# Tuning a nanobody against an MftR C-terminal domain-containing protein

The target is an MftR C-terminal domain-containing protein from Microbacteriaceae.

Target sequence: MHAAGTYFDRDKRPFSRARQTIIEADPALQERELGKLATLKIHLGALLRDRGVPEPAATIAAETAVTVFHLTFQRWIAPGEERSFEDIASERLDALASLVHPVR

Starting nanobody binder, numbered sequentially like the target: DVQLVESGGGLVHPGGSLRLSCAASGRTSSLLMVGWFRQAPGKDREFVAAISWGGGSAYYADSVQGRFTISRDNDKNSVYLQMNSLKPEDTAVYYCAAEDLRRSKYAGALYLYWGRGTQVTVSS

All structures and binding effects described here come from computation rather than laboratory measurement.

## 1. Ala109Pro and Leu110Ala

Modeling suggests that with Ala109Pro and Leu110Ala, both in CDR3, the binder loses affinity. Leu110 lies against the target's Phe15 and Arg19, whereas alanine only grazes Arg19. Position 109 remains peripheral. The binder also moves, and its Arg45 loses a salt bridge to target Asp11. Lost hydrophobic contact or a stiffened loop could be responsible.

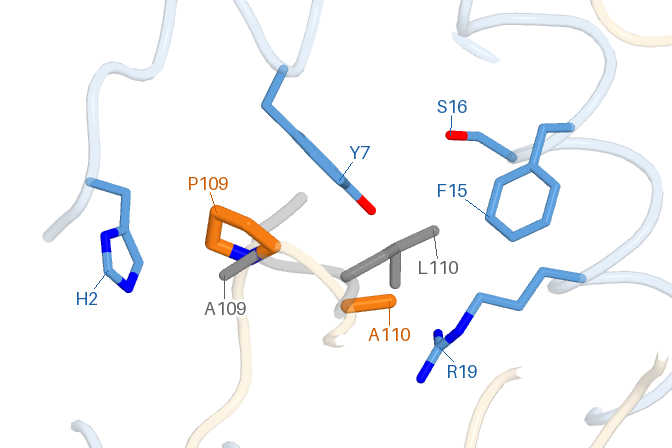
Ala109Pro and Leu110Ala with target Tyr7, Phe15 and Arg19; old side chains are gray, new ones orange and target residues blue. Only one of the repeated predictions is pictured each time, with dashes for its possible hydrogen bonds; the description keeps to bonds found in a majority of the models.

## 2. Lys105Ala

If Lys105Ala is made in CDR3, the binder is predicted to bind worse. The lysine only brushes the target's Lys36, and alanine brushes Lys36 and Arg19. Binder Ala107 even gains a backbone hydrogen bond to target Glu33, so the contacts do not explain the loss.

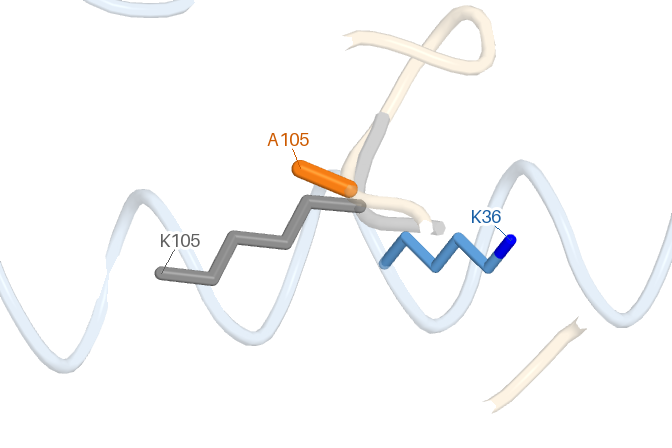
Lys105Ala with target Lys36.

## 3. Ser52Lys and Leu112Lys

With Ser52Lys in CDR2 and Leu112Lys in CDR3, the binder is expected to fall far short of the best design so far, still the starting sequence. Ser52 touches the target's Ile22, and Leu112 rests on its Lys12 and Phe15. The variant cannot be placed reliably, so its contacts are unknown. Positive charges plausibly suit neither hydrophobic spot, especially beside Lys12.

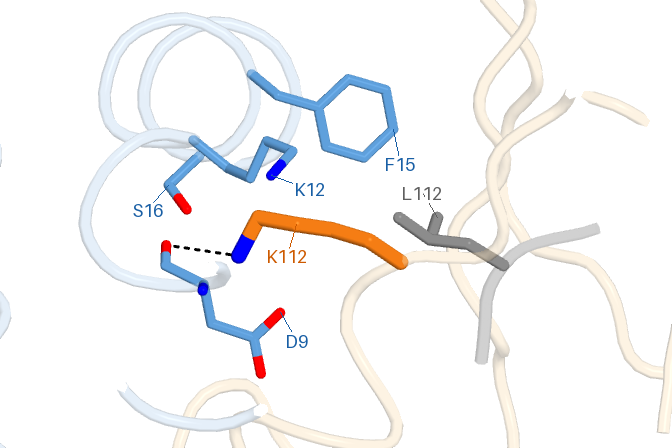
Leu112Lys with target Asp9, Lys12, Phe15 and Ser16.

## 4. Glu99Val and Lys105Ser

According to the prediction, the Glu99Val and Lys105Ser variant binds worse than the best design so far. Glu99, in CDR3, lies against the target's Phe15 and forms a salt bridge with its Arg19, while Lys105 makes little contact. The new binding geometry is uncertain. Valine cannot keep the salt bridge, a likely cost, but the serine may contribute too.

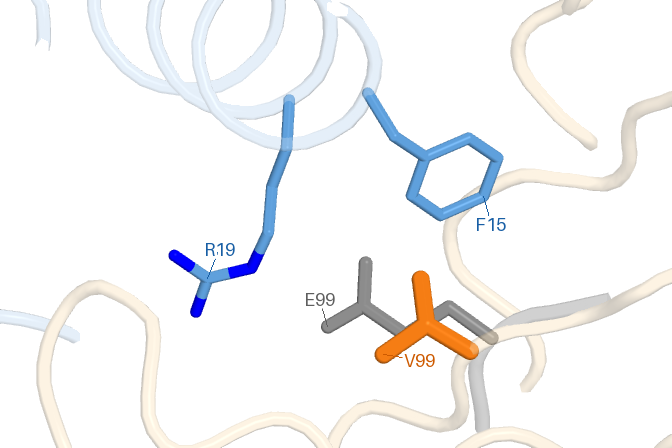
Glu99Val with target Phe15 and Arg19.

## 5. Met33Val

Modeling suggests that the binder retains about the same affinity with Met33Val in CDR1. Methionine covers the target's Phe15, Ala18, Arg19 and Ile22, and valine reaches all but Ala18. A smaller hydrophobic side chain seems sufficient, but with no gain, Met33 stays.

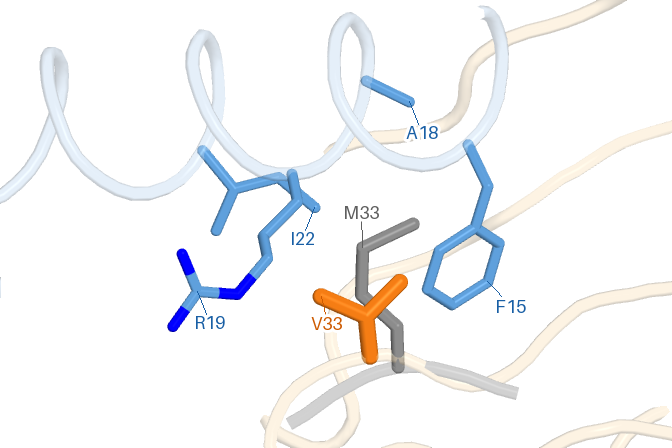
Met33Val with target Phe15, Ala18, Arg19 and Ile22.

## 6. Ser52His

If Ser52His is made, the binder is predicted to bind better. Both serine and histidine touch the target's Ile22, so no new partner explains the gain. The ring may cover that hydrophobic side chain more fully, without the fixed charge of lysine. This becomes the best design so far.

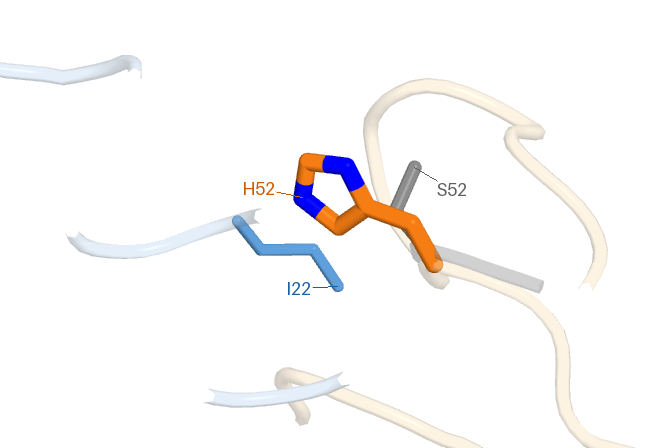
Ser52His with target Ile22.

## 7. Met33Trp and Leu112Phe

With Met33Trp and Leu112Phe in place, predicted binding is far weaker than for the best design so far. Tryptophan keeps the target's Phe15 but gives up Ala18, Arg19 and Ile22. Phe112 retains leucine's contact with Phe15 and adds target Tyr7. The binder settles differently and loses its salt bridge to Asp11, suggesting that one or both rings are too bulky.

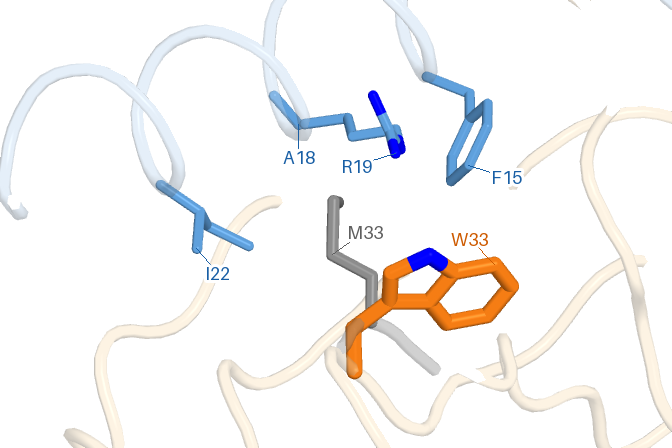
Met33Trp with target Phe15, Ala18, Arg19 and Ile22.

## 8. Tyr106Val and Gly108Tyr

According to the prediction, the variant with Tyr106Val and Gly108Tyr in CDR3 binds better than the best design so far. Tyr106 lies against the target's Glu33, Lys36, Leu37 and Phe69 and hydrogen-bonds to its His70, whereas valine merely skims Lys36.

Tyr108 takes over much of this site, which glycine hardly touched. It contacts target Phe8, Gln20, Leu37, Phe69, His70 and Phe73, and hydrogen-bonds to His70 and, through the backbone, Glu33. Binder Ala107 trades Phe73 for Lys36 and Leu37. The ring probably fills this aromatic-rich site better from its new position, perhaps because valine makes room. Both mutations are kept.

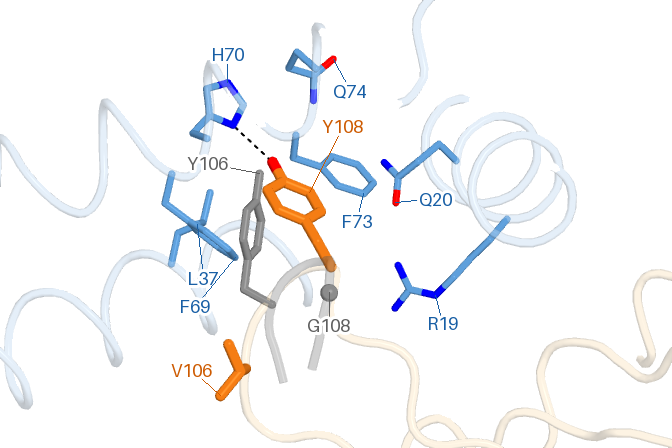
Gly108Tyr and Tyr106Val with target Leu37, Phe69, His70 and Phe73.

## 9. Tyr59Leu

Modeling suggests that Tyr59Leu in CDR2 costs the binder affinity. Tyrosine spans the target's Ala18, Thr21 and Ile22. Leucine keeps Ala18 and picks up Pro14 but loses the other two. The broad ring appears to cover this helix face better than a shorter, branched side chain.

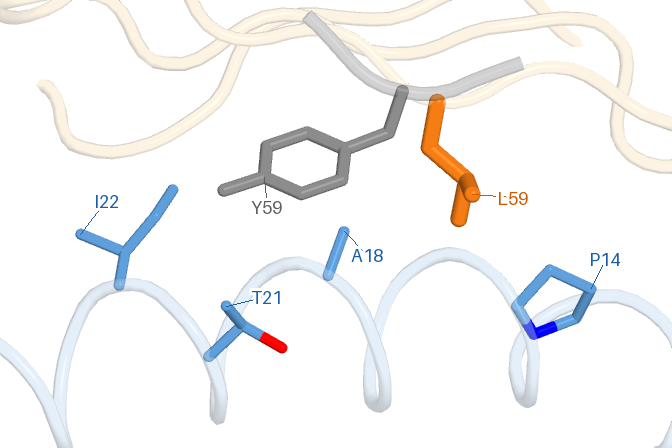
Tyr59Leu with target Pro14, Ala18, Thr21 and Ile22.

## 10. Gly35Ser and Leu101Pro

If Gly35Ser in CDR1 and Leu101Pro in CDR3 are made, the binder is expected to bind better. Serine sits against the target's Phe15, which glycine only grazed. Proline gives up leucine's contact with target Leu29, and the backbone hydrogen bond at this position moves from target Arg32 to Lys36.

Binder Leu110 regains contact with target Arg19, although binder Arg102 comes near the like-charged Arg32. Serine may fill a small gap and proline may steady the loop, but their effects cannot be separated. Both are carried forward.

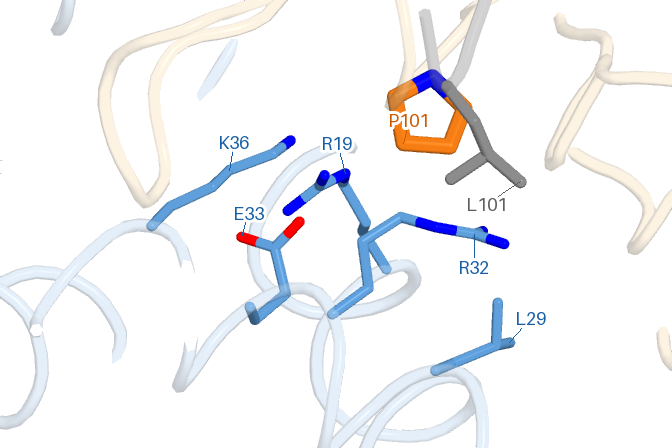
Leu101Pro with target Leu29, Arg32 and Lys36.

## 11. Lys105Asn

With Lys105Asn in place, the binder roughly matches the best design so far in predicted binding. Either side chain only skims the target's Lys36. Binder Tyr108 loses its backbone hydrogen bond to target Glu33 at no evident cost. The positive charge seems dispensable here, but Lys105 stays.

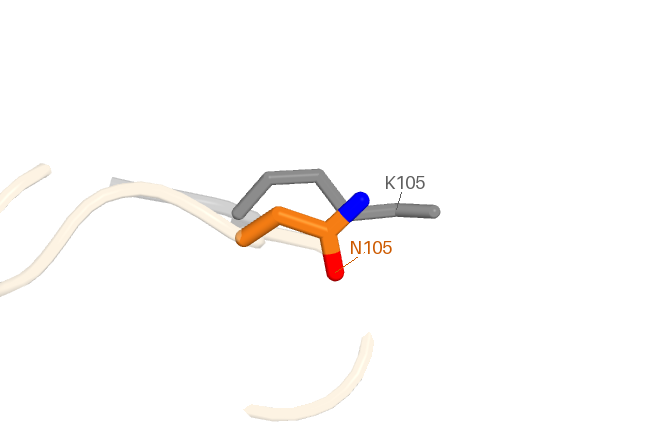
Lys105Asn, with no target residue near enough to be drawn.

## 12. Tyr108Val

According to the prediction, the Tyr108Val variant binds far worse than the best design so far. Valine touches only the target's Leu40 and Phe69, losing Phe8, Leu37, His70, Phe73 and the hydrogen bonds. The binder is displaced, breaking its salt bridge to Asp11. This single mutation argues that Tyr108 anchors the interface in a way a small hydrophobic residue cannot.

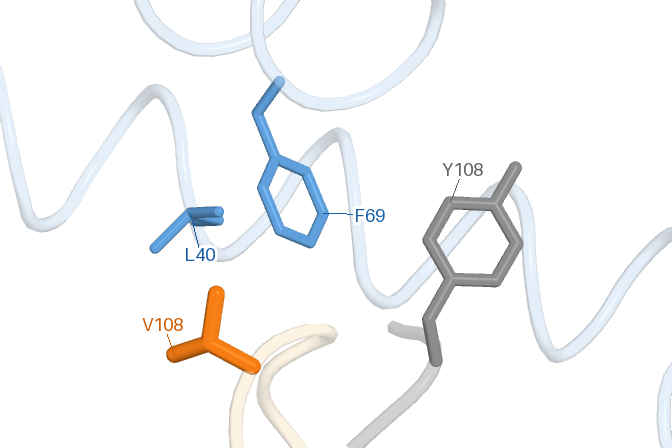
Tyr108Val with target Leu40 and Phe69, the old binder overlaid on the new pose.

## 13. Ala107Met and Tyr108Phe

Modeling suggests that the binder loses affinity with Ala107Met and Tyr108Phe. Methionine keeps alanine's contact with the target's Leu37 but exchanges Lys36 for Glu33 and Leu34. Phenylalanine stays among the target's aromatic residues, yet loses Leu37 and the hydrogen bonds to His70 and Glu33. The missing hydroxyl, the extra bulk at 107, or both could be the cause.

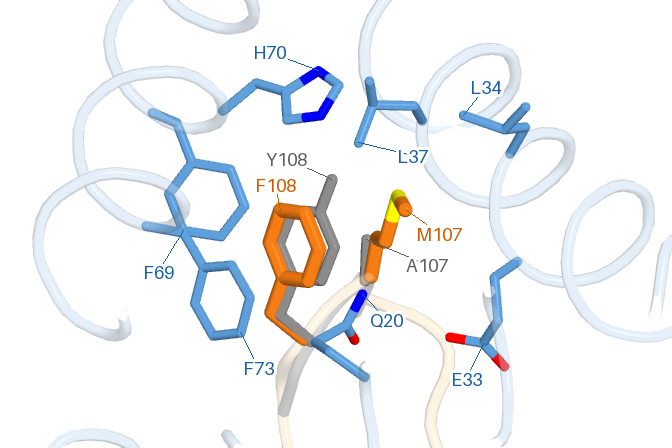
Tyr108Phe and Ala107Met with target Glu33, Leu34, Leu37, Phe69, His70 and Phe73.

## 14. Leu110Gln

If Leu110Gln is made, the binder is predicted to bind far worse. Leucine nestles against the target's Lys12, Phe15 and Arg19. Glutamine keeps the latter two and adds a hydrogen bond to target Ser16, but both it and binder Phe37 lose touch with Lys12. The new bond probably cannot repay the cost of burying a polar amide. This fits the earlier loss with the pair containing Leu110Ala.

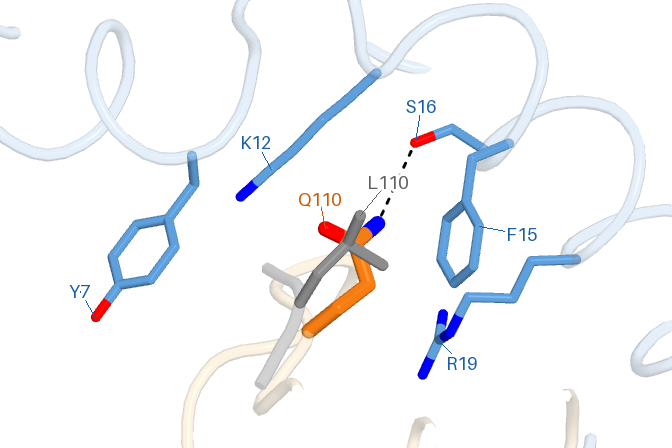
Leu110Gln with target Lys12, Phe15, Ser16 and Arg19.

## 15. Leu32Phe

With Leu32Phe in CDR1, the binder is expected to underperform the best design so far. Phenylalanine keeps leucine's contacts with the target's Arg19, Ile22 and Ile23 and adds Leu29, while binder Phe37 loses target Lys12. The contacts offer no clear explanation, and reaching more residues need not mean a better fit.

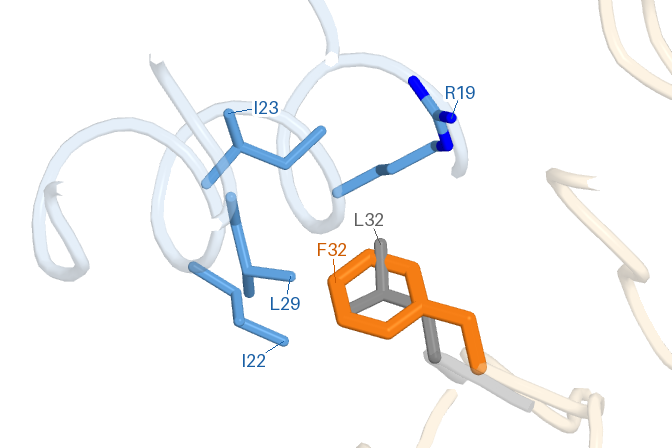
Leu32Phe with target Arg19, Ile22, Ile23 and Leu29.

## 16. Ala107Leu and Ala109Ile

According to the prediction, the Ala107Leu and Ala109Ile variant binds worse than the best design so far. Leu107 touches the target's Lys36 and Leu37, as alanine did, but Ile109 leaves target Tyr7 and only brushes Thr6. Binder Tyr108 gains a hydrogen bond to target Gln74 while losing Leu37 and the backbone bond to Glu33. Larger neighbors may nudge the tyrosine out of its best fit.

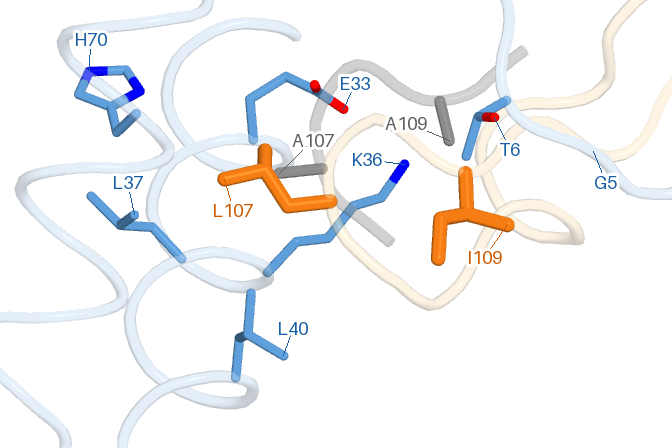
Ala107Leu and Ala109Ile with target Thr6, Glu33, Lys36 and Leu37.

## 17. Ala107Tyr

Modeling suggests that the binder loses a great deal of affinity with Ala107Tyr. The side chain leaves the target's Lys36 and Leu37 for Phe8 and Phe73, which binder Tyr108 contacts in the best design so far. The binder repositions and loses its salt bridge to Asp11. A second ring may compete for that site, and the pairs containing methionine or leucine at 107 are also consistent with a need for a small residue.

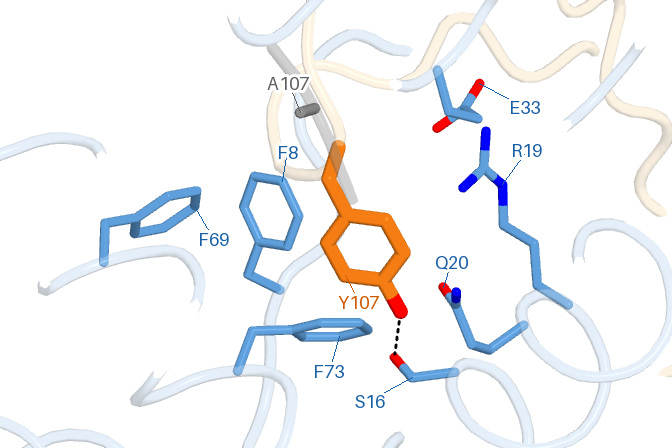
Ala107Tyr with target Phe8, Glu33, Phe69 and Phe73.

## What this target wants from a binder

The best design overall is design 10, carrying Gly35Ser, Ser52His, Leu101Pro, Tyr106Val and Gly108Tyr. It is predicted to bind far better than the starting nanobody, and its interface is modeled with confidence.

Final sequence: DVQLVESGGGLVHPGGSLRLSCAASGRTSSLLMVSWFRQAPGKDREFVAAIHWGGGSAYYADSVQGRFTISRDNDKNSVYLQMNSLKPEDTAVYYCAAEDPRRSKVAYALYLYWGRGTQVTVSS

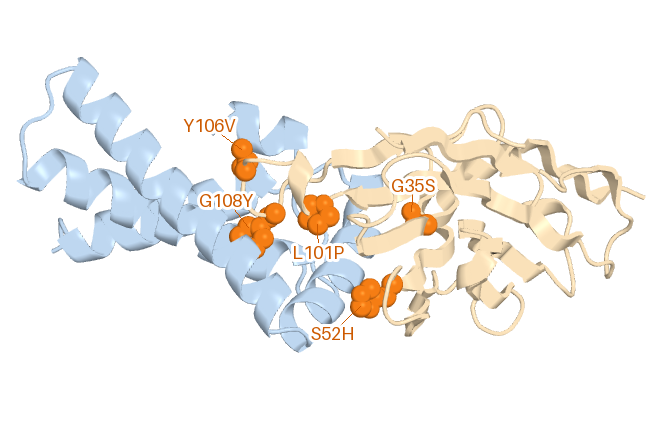
The final complex, with the target pale blue, the binder pale orange and the side chains that differ from the start as orange spheres.

The predictions favor a tyrosine at binder position 108, set among the target's Phe8, Leu37, Phe69 and Phe73 and hydrogen-bonded to His70. They favor alanines on either side of it, with Val106 accompanying the tyrosine and Pro101 earlier in the loop.

They also favor a largely hydrophobic cover for the target helix bearing Phe15, Arg19 and Ile22. Leu110 has the clearest support. Binder Leu112, framework Phe37 and Phe47, and the small Ser35 also surround Phe15, and position 33 accepts methionine or valine. Leu32, His52 and Tyr59 suit the Ile22 end. The final model retains salt bridges from binder Glu99 to target Arg19 and from binder Arg45 to target Asp11, though neither was tested alone.

The predictions disfavor valine at 108, glutamine at 110, tyrosine at 107, phenylalanine at 32, leucine at 59 and alanine at 105. On the weaker evidence of paired mutations, they also argue against lysines at 52 and 112, large rings at 33 and 112, and bulkier residues at 109.